# Mutating a nanobody against a peptidase S24/S26 domain protein, round by round

The target is the peptidase S24/S26A/S26B/S26C domain-containing protein from Gammaproteobacteria bacterium.

Target sequence: MSDTDIKAQIEAELAQGSCAASELIALQVIGDSMEPEFKHGAIVVIDQDAVIRDRVYVLVMIEGGLALRQLLIEDERYIIQPLNDAYMHERQEVPQSALKGVIVQQTPPKGRRKDRIIYTYES

Starting nanobody, numbered straight along the chain: QVQLVESGGGLVQPGGRLRLSCAASGFTSSIEEMQWYRQSPGTERELVAAIDLESGSTDYGDSVKGRFTISRDNAKTTVYLEMNSLKPEDTATYYCSADVKWIQYWGRGTQVTVSS

The two are predicted to dock like this:
């Protein structure tokens, strides 16, 4: 179980004051299960209404709480996996209902607004 | 519901001018900064102008300095981009964006085409 699960839940509650056309929330990444792409202390923004597609990064409910994972869609099955190879034992199938949203932005640790990465998942 | 709605785009000849508007609505937290970005097909989205909504401090991309002016209304819910001396290179989709805490919100964009 990664530390990302617990801190992400706490930060989601703190971010809920924002209104969004796409139901956006901001979460802080805790732990290293999504390295090298998402480092501890990064801020990710989740679009709770985004279209679920293969290879997007998702907020997902698993045993023990919310986690950040990569989604693979294979034959209508939803497979989630960490990006860090040390955590590949956490690769698992989940029901579609466990998927709570898609990461659409990141600000790296100690990054500024201009360091922000926008994920469009196109091309 | 949170919205950023751009308007004022269109077709204009080189040397012409346009004024873009971006109206923000539905935000329950204070907007900290608003920006204009632009993007042409095959390129990355680039910052055009930004304004801090509390202080009024502005910043501009190098290619538009002296030609474009960002401003805000008194209610700090609408920002404008006054575009003068337009060039074909300014042709792009122009996007409004707003920072609220850690989240950057985006409008759908408005097209500006500079062509003879």
């Amino acid at each position: 179980m990664s530390d990302t699960d617990i801190k992400a839940q706490i930060e989601a509650e703190l971010a809920q004051g924002s209104c969004a056309a796409s139901e956006l929330i901001a979460l802080q990444v805790i732990g290293d299960s999504m390295e090298p792409e998402f480092k501890h202390g990064a801020i990710v923004v989740i679009d709770q209404d985004a279209v679920i597609r293969d290879r997007v990064y998702v907020l997902v409910m698993i045993e023990g709480g919310l986690a950040l994972r990569q989604l693979l869609i294979e034959d209508e099955r939803y497979i989630i996996q960490p990006l860090n190879d040390a955590y590949m034992h956490e690769r698992q199938e989940v029901p579609q209902s466990a998927l709570k949203g898609v990461i659409v932005q990141q600000t790296p640790p100690k990054g500024r607004r201009k360091d922000r990465i926008i994920y469009t998942y196109e091309s | 519901q949170v919205q950023l709605v751009e308007s004022g785009g269109g077709l204009v000849q080189p040397g012409g001018r346009l004024r873009l508007s971006c109206a923000a609505s539905g935000f329950t937290s204070s907007i900290e900064e608003m920006q204009w970005y632009r993007q042409s097909p095959g390129t990355e989205r680039e910052l055009v102008a930004a304004i801090d909504l509390e202080s009024g401090s502005t910043d501009y991309g190098d290619s538009v300095k002296g030609r474009f002016t960002i401003s805000r209304d008194n209610a700090k819910t609408t920002v404008y981009l006054e575009m003068n001396s337009l060039k074909p290179e300014d042709t792009a989709t122009y996007y409004c964006s707003a920072d609220v805490k850690w989240i950057q919100y985006w409008g759908r964009g408005t097209q500006v085409t500079v062509s003879s």

Every structure and every outcome below was computed; nobody measured binding.

## 1. Round 1: Glu33 to Met, Asp99 to Arg, Trp102 to Gly

The starting nanobody was the first baseline. Its Glu33, in CDR1, formed a salt bridge with the target's Arg113. Asp99, in CDR3, formed salt bridges with the target's Arg113 and Arg116. Trp102, also in CDR3, lay against the target's Ala26 and Ile43. The mutations put Met at 33, Arg at 99 and Gly at 102.

Predicted affinity fell, and the baseline stayed as it was. The variant's binding pose could not be modelled reliably, so its new contacts are unknown. A likely reason is charge: Arg99 would repel the two target arginines that Asp99 had attracted. The other two mutations may have contributed.

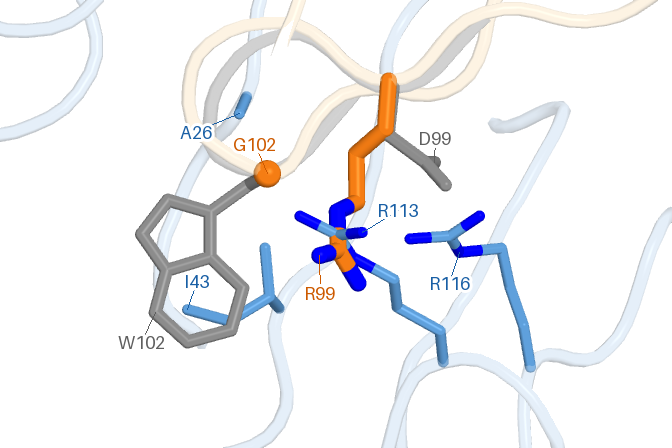
Trp102 to Gly and Asp99 to Arg, laid onto the earlier design's pose, near the target's Ala26, Ile43, Arg113 and Arg116; old side chains are gray, new ones orange and target residues blue. Dashes in these pictures mark polar contacts in a single prediction; a bond that most other predictions lack is treated as absent in the text.

## 2. Round 2: Ser29 to Leu, Lys101 to Asp, Tyr105 to Phe

Ser29 in CDR1 and Lys101 in CDR3 had no steady contact with the target. Tyr105, near the end of CDR3, rested on the target's Leu24. This round's mutations were Ser29 to Leu, Lys101 to Asp and Tyr105 to Phe.

The combination was predicted to be damaging, so the baseline did not change. Again no trustworthy pose came out of the modelling. The old contacts don't explain the result: two of the positions were idle, and Phe105 kept the aromatic ring, losing only a hydroxyl.

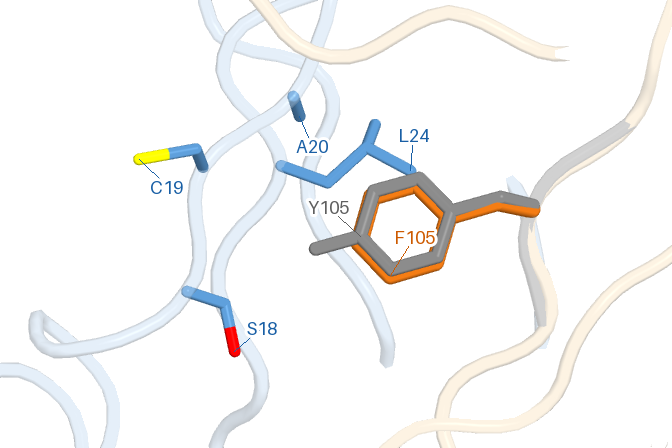
Tyr105 to Phe, laid onto the earlier design's pose, with the target's Ser18, Cys19, Ala20 and Leu24.

## 3. Round 3: Gly26 to Ala, Ile103 to Glu, Tyr105 to Glu

Gly26, in CDR1, did not touch the target steadily. Ile103, in CDR3, sat among the target's Leu24, Ile25, Ala26 and Val45, an entirely nonpolar group. Tyr105 was still on Leu24. The mutations were Gly26 to Ala and a Glu at both 103 and 105.

Predicted affinity fell, and the baseline was kept. The new side chains could not be placed with confidence. The probable reason is polarity, since two charged groups would replace nonpolar or aromatic ones beside a greasy patch of the target.

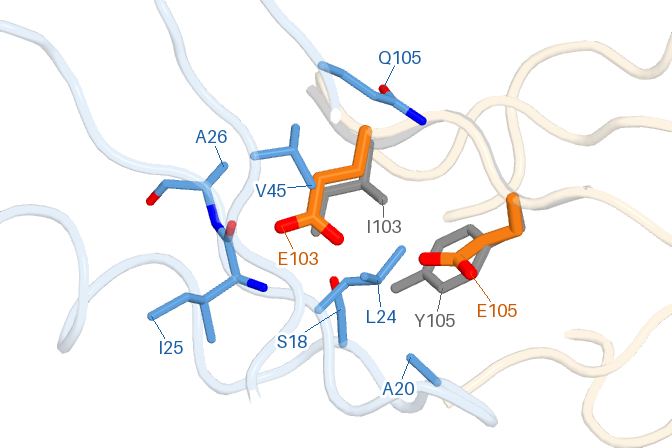
Ile103 to Glu and Tyr105 to Glu, laid onto the earlier design's pose, with the target's Ser18, Ala20, Leu24, Ile25, Ala26, Val45 and Gln105.

## 4. Round 4: Ser29 to Gly, Ile103 to Asp

Here the mutations were Ser29 to Gly, at a CDR1 position without steady target contact, and Ile103 to Asp, at the CDR3 position buried against the target's Leu24, Ile25, Ala26 and Val45.

This pair, too, was predicted to be damaging, and the baseline stood. The modelled pose was too uncertain to read contacts from. Asp103 is the more obvious suspect, being short and charged where the target offers only nonpolar side chains, but the two mutations were not separated.

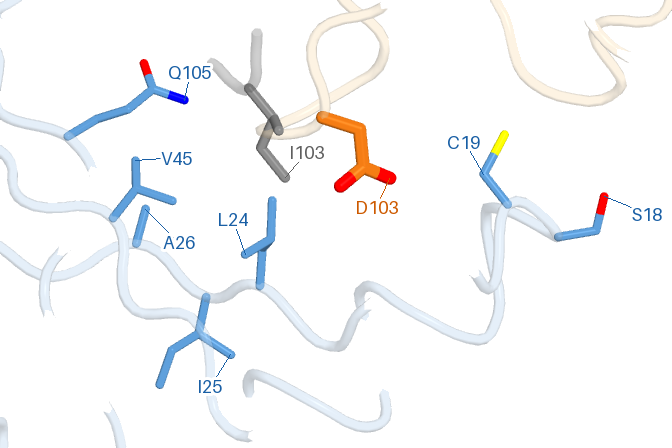
Ile103 to Asp, with the target's Ser18, Cys19, Leu24, Ile25, Ala26, Val45 and Gln105.

## 5. Round 5: Glu33 to Gln, Asp99 to Gly

Both positions faced the target's arginines: Glu33 paired with Arg113, and Asp99 with Arg113 and Arg116. Glu33 became Gln, similar in size but uncharged, and Asp99 became Gly, which has no side chain to offer.

Predicted affinity fell, leaving the baseline in place. No dependable pose was available for the variant. The loss of two negative charges opposite two positive target residues probably accounts for the result, though the share of each mutation is unknown.

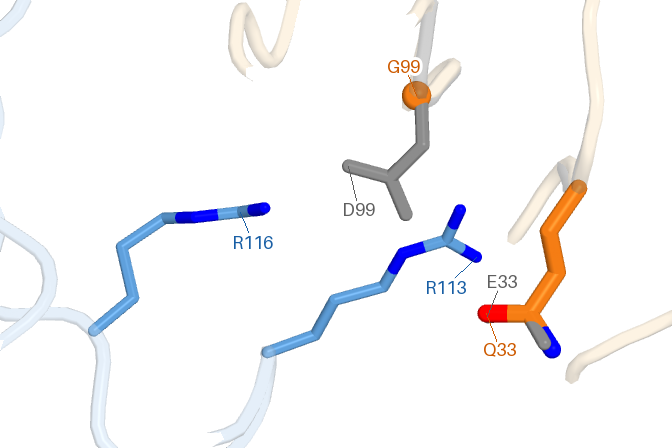
Asp99 to Gly and Glu33 to Gln, laid onto the earlier design's pose, with the target's Arg113 and Arg116.

## 6. Round 6: Thr28 to Tyr, Val100 to Arg

Neither residue had a steady contact with the target. Thr28 sits in CDR1, and Val100 in CDR3 directly after Asp99. The mutations were Thr28 to Tyr and Val100 to Arg.

They were predicted to be damaging together, and the baseline was retained. The pose was again unreliable. The contacts don't explain this one. An extra positive charge next to Asp99 might weaken its attraction to the target's arginines, but that is only a possibility.

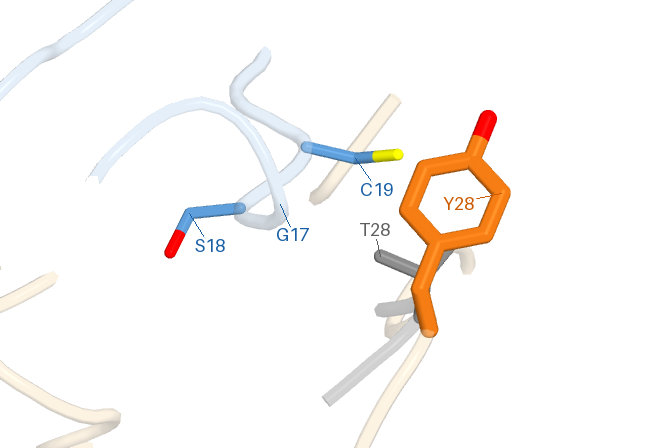
Thr28 to Tyr, laid onto the earlier design's pose, with the target's Gly17, Ser18 and Cys19.

## 7. Round 7: Ser29 to Asn, Glu32 to Leu, Glu33 to Asp, Asp99 to Ile

This round altered all three acids facing the target's arginines. Glu32 and Glu33 each formed a salt bridge with Arg113, and Asp99 with Arg113 and Arg116. Glu32 became Leu, Glu33 became the shorter acid Asp, and Asp99 became Ile. Ser29, without steady contact, became Asn.

Predicted affinity fell, and the baseline carried on unchanged. The model gave no firm picture of the new interface. Two of the three acids were gone, so lost charge pairing is the likeliest reason.

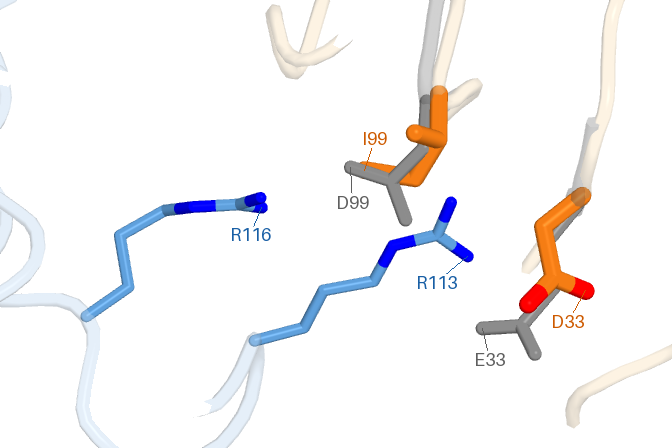
Asp99 to Ile and Glu33 to Asp, laid onto the earlier design's pose, with the target's Arg113 and Arg116.

## 8. Round 8: Ser29 to Lys, Asp99 to Tyr, Val100 to Ile, Ile103 to Thr

Asp99 held the target's Arg113 and Arg116, while Ile103 filled the nonpolar patch of Leu24, Ile25, Ala26 and Val45. They became Tyr and Thr. Ser29 to Lys and Val100 to Ile changed residues with no steady target contact.

The set was predicted to be damaging, and the baseline remained. Contacts for the variant could not be assigned. Tyr99 lacks the charge of Asp, and Thr103 is smaller and more polar than Ile; either could plausibly have hurt.

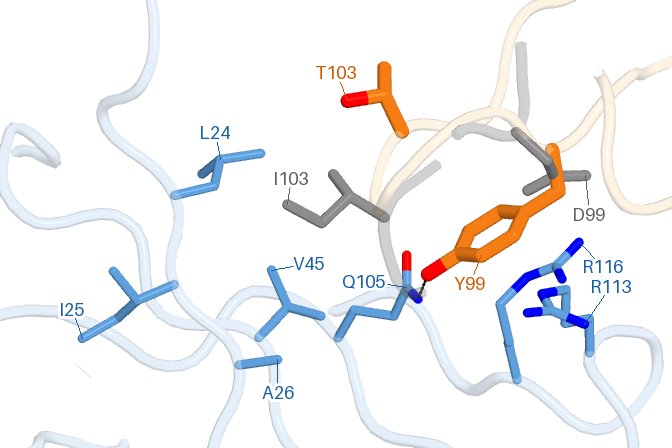
Asp99 to Tyr and Ile103 to Thr, with the target's Leu24, Ile25, Ala26, Val45, Gln105, Arg113 and Arg116.

## 9. Round 9: Gly26 to Asn, Ser29 to Met, Ile103 to Arg, Tyr105 to Ile

Two mutations fell on CDR1 residues without steady contact, Gly26 to Asn and Ser29 to Met. The other two fell on CDR3 residues over the target's nonpolar surface: Ile103 to Arg, and Tyr105, the neighbor of Leu24, to Ile.

Predicted affinity fell once more, and the baseline was not replaced. The variant's pose was not clear enough to interpret. Arg103 would bring a charge to a nonpolar patch, which is the simplest explanation, though not an isolated one.

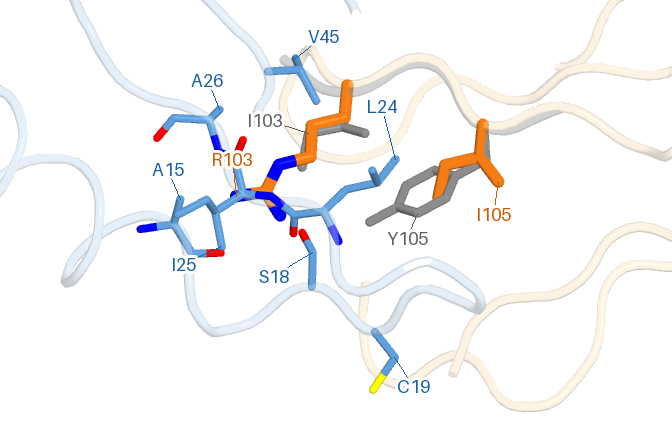
Ile103 to Arg and Tyr105 to Ile, laid onto the earlier design's pose, with the target's Ala15, Ser18, Cys19, Leu24, Ile25, Ala26 and Val45.

## 10. Round 10: Gly26 to Asp, Glu33 to Met, Asp99 to Asn, Tyr105 to Arg

Glu33 and Asp99, the partners of the target's arginines, became Met and Asn. Tyr105, on the target's Leu24, became Arg, and Gly26, without steady contact, became Asp.

The four mutations were predicted to be damaging, so the baseline held. No reliable contacts could be modelled. Asn99 is nearly the size of Asp but uncharged, which again points to charge as the likely issue. Arg105 cannot be judged from this mixture.

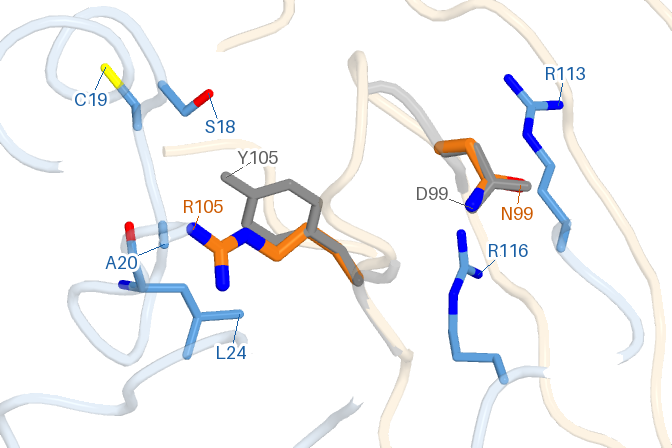
Asp99 to Asn and Tyr105 to Arg, laid onto the earlier design's pose, with the target's Ser18, Cys19, Ala20, Leu24, Arg113 and Arg116.

## 11. Round 11: Ala50 to Met, Lys101 to Gly, Gln104 to Met, Tyr105 to Arg

Ala50, in CDR2, and Lys101 had no steady target contact. Gln104, in CDR3, hydrogen-bonded to the target's Gln105 through its backbone, and also bonded to and lay against Arg116. Tyr105 touched Leu24. The mutations were Ala50 to Met, Lys101 to Gly, Gln104 to Met and Tyr105 to Arg.

Predicted affinity rose, and this variant became the new baseline. Met50 reached the target's Lys114, and Gly101 made a backbone hydrogen bond to Arg113. Met104 kept only its contact with Arg116. Arg105 stayed on Leu24 and added a hydrogen bond to Ser22. Elsewhere, the binder's Asp59 gained a salt bridge with Lys114, Trp102 reached Thr107, and Trp106 met Ile118. The broader contact probably helped, but no single mutation can be credited.

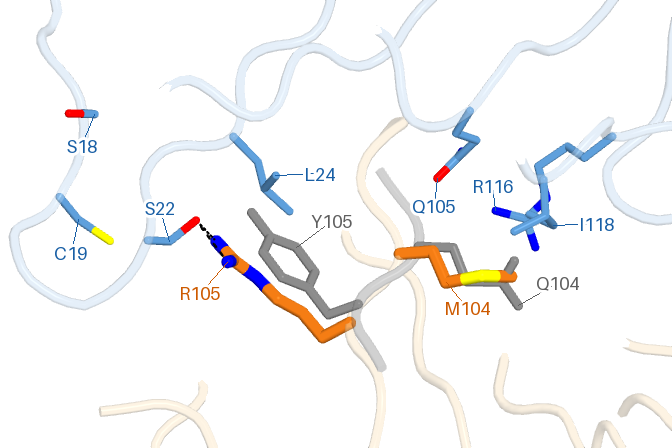
Tyr105 to Arg and Gln104 to Met, with the target's Ser18, Cys19, Ser22, Leu24, Gln105, Arg116 and Ile118.

## 12. Round 12: Asp59 to Ser, Asp99 to Pro

In the new baseline, Asp59 of CDR2 formed a salt bridge with the target's Lys114, and Asp99 still held Arg113 and Arg116. The mutations were Asp59 to Ser and Asp99 to Pro.

This was predicted to be severely damaging, and the baseline from round 11 was kept. The pose was not dependable. Both mutations removed a negative charge facing positive target residues, the likely cause of so large a drop.

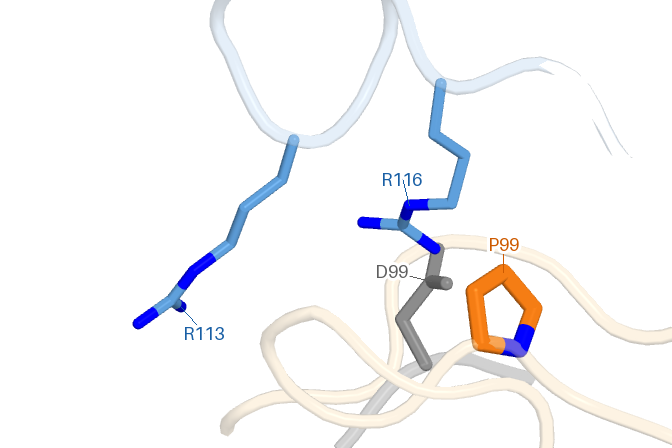
Asp99 to Pro, with the target's Arg113 and Arg116.

## 13. Round 13: Gln35 to Leu, Asp99 to Glu, Met104 to Asp

Gln35, at the end of CDR1, made only slight contact with the target's Arg113 and Arg116. Asp99 was paired with both arginines, and Met104 lay against Arg116. Gln35 became Leu, Asp99 became Glu, which is one carbon longer with the same charge, and Met104 became Asp.

Predicted affinity fell steeply, and the baseline was unchanged. New contacts could not be established. Since Glu99 kept the negative charge, charge at 99 cannot be the whole story; its length, or the loss of nonpolar Met104, may matter.

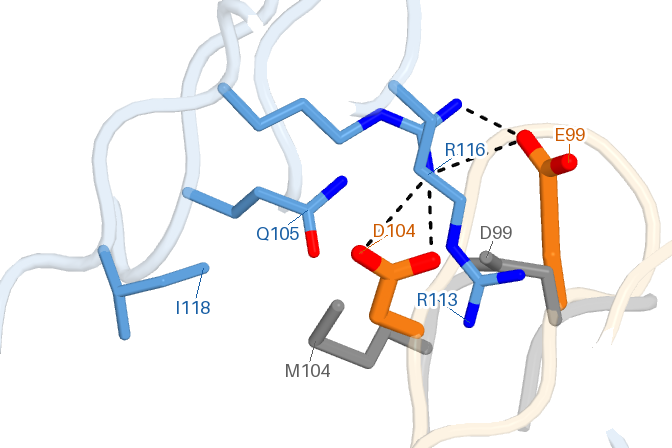
Met104 to Asp and Asp99 to Glu, with the target's Gln105, Arg113, Arg116 and Ile118.

## 14. Round 14: Asp59 to Tyr, Trp102 to Phe, Arg105 to Asn

Asp59 had its salt bridge with the target's Lys114. Trp102 touched Ala26, Ile43 and Thr107 and made a backbone hydrogen bond to Gln105. Arg105 bonded to Ser22 and touched Leu24. They became Tyr, Phe and Asn.

The trio was predicted to be advantageous and became the baseline. The whole pose shifted. Tyr59 lay on Lys114, Phe102 kept only the backbone bond, and Asn105 had no steady contact. The binder's Ile103 lost Ile25, but Gln39 bonded to Thr120, Met50 reached Arg113, and Met104 reached Gln105. The gains may have come from this resettling rather than from any one new side chain.

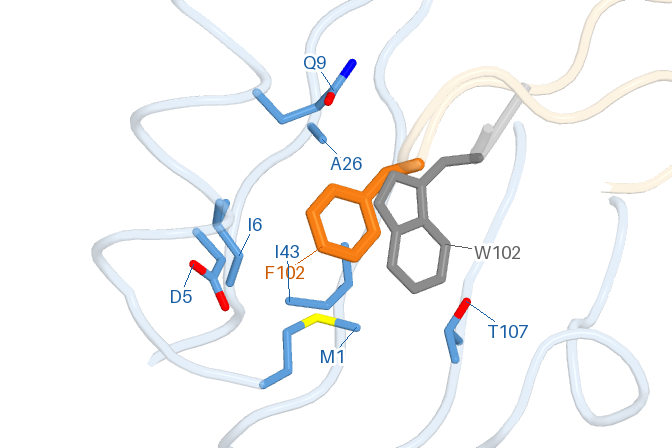
Trp102 to Phe, with the target's Met1, Asp5, Ile6, Gln9, Ala26, Ile43 and Thr107.

## 15. Round 15: Glu33 to Trp, Tyr59 to Asp

By now Glu33 touched the target's Arg113 without a salt bridge, and Tyr59 rested on Lys114. Glu33 became Trp, and Tyr59 went back to Asp.

Predicted affinity rose, giving a new baseline. Trp33 stayed against Arg113, and Asp59 both touched Lys114 and formed a salt bridge with it. Phe102 regained Ala26, while Gly101 lost its backbone bond to Arg113. A plausible reason is the restored charge pair together with a large aromatic surface on Arg113, but the two were not tested apart.

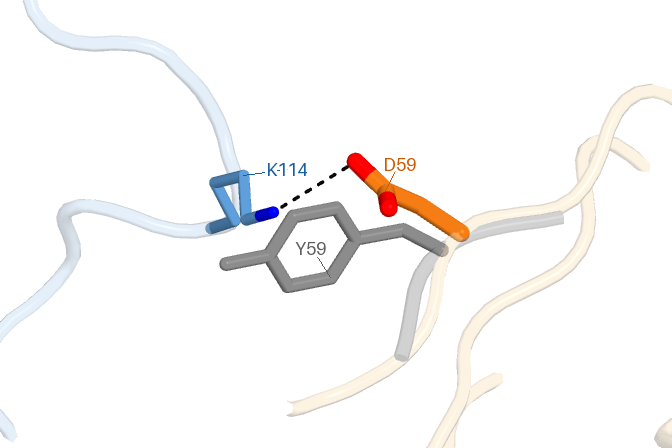
Tyr59 to Asp, with the target's Lys114.

## 16. Round 16: Phe102 to Pro, Asn105 to Arg

Phe102 touched the target's Ala26 and Ile43 and made a backbone hydrogen bond to Gln105. Asn105 had no steady contact. The mutations were Phe102 to Pro and Asn105 to Arg.

The pair was predicted to be advantageous, and it was carried forward as the baseline. Pro102 kept Ala26 and the backbone bond but let go of Ile43. Arg105 made only light contact with Ala21 and Leu24, and the binder's Gln39 settled more closely on Thr120. These small changes don't clearly explain the rise.

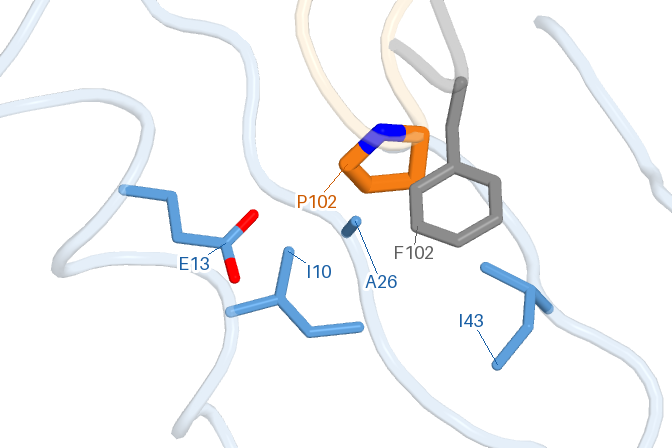
Phe102 to Pro, with the target's Ile10, Glu13, Ala26 and Ile43.

## 17. Round 17: Ser29 to Phe, Arg105 to Asn

Ser29 now brushed the target's Gly17, and Arg105 lightly touched Ala21 and Leu24. Ser29 became Phe, and Arg105 returned to Asn.

Predicted affinity fell sharply, so the round 16 variant remained the baseline. No solid pose was found. Asn105 had been present in two earlier baselines, though beside Phe102 rather than Pro102, so the bulky Phe29 is the likelier culprit. That remains an inference.

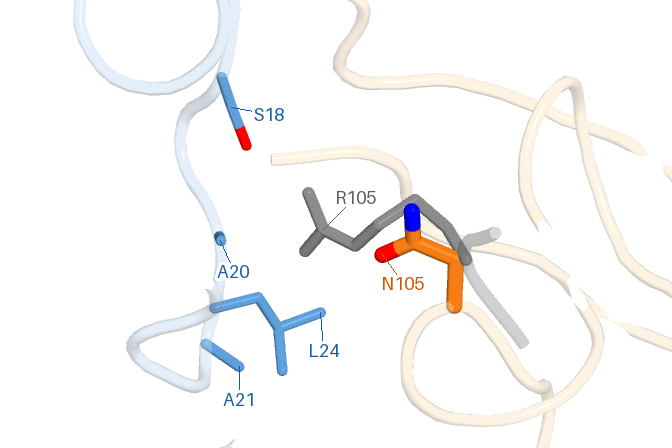
Arg105 to Asn, laid onto the earlier design's pose, with the target's Ser18, Ala20, Ala21 and Leu24.

## The best design

The round 16 variant finished as the overall best, with a predicted affinity far above that of the starting nanobody.

Final sequence: QVQLVESGGGLVQPGGRLRLSCAASGFTSSIEWMQWYRQSPGTERELVAMIDLESGSTDYGDSVKGRFTISRDNAKTTVYLEMNSLKPEDTATYYCSADVGPIMRWGRGTQVTVSS

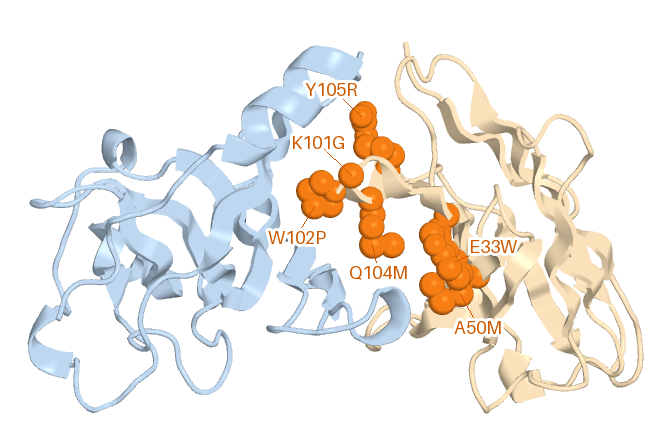
The whole final complex, with the target in pale blue, the binder in pale orange and the side chains that differ from the start shown as orange spheres.

## What this target wants from a binder

The predictions favor negative charge opposite the target's basic residues. In the final model, Glu32 pairs with Arg113, Asp99 with Arg113 and Arg116, and Asp59 with Lys114. Asp99 looks the least replaceable: Arg, Gly, Ile, Tyr, Asn, Pro and even Glu all appeared in losing combinations, though never alone. Position 59 is more forgiving, since Tyr was accepted there in one winning set.

They also favor a nonpolar side chain at 103, where Ile meets Leu24, Ile25, Ala26 and Val45. Glu, Asp, Arg and Thr there all came with losses, so charge and polarity are best avoided. Met suits positions 50 and 104, touching Arg113 and Lys114 from the first and Gln105, Arg116 and Ile118 from the second. At 33, Trp on Arg113 came with a gain, whereas Met, Gln and Asp came with losses in rounds that also changed Asp99.

Position 102 accepted Trp, Phe and Pro in successive baselines, and 105 accepted Arg and Asn, so neither seems to demand one side chain. Ser29 is best left alone: six different replacements all sat in losing sets, although none was tested by itself. Finally, the framework residues Gln39, Arg45, Leu47 and Trp106 also touch the target in the final model, and are worth preserving.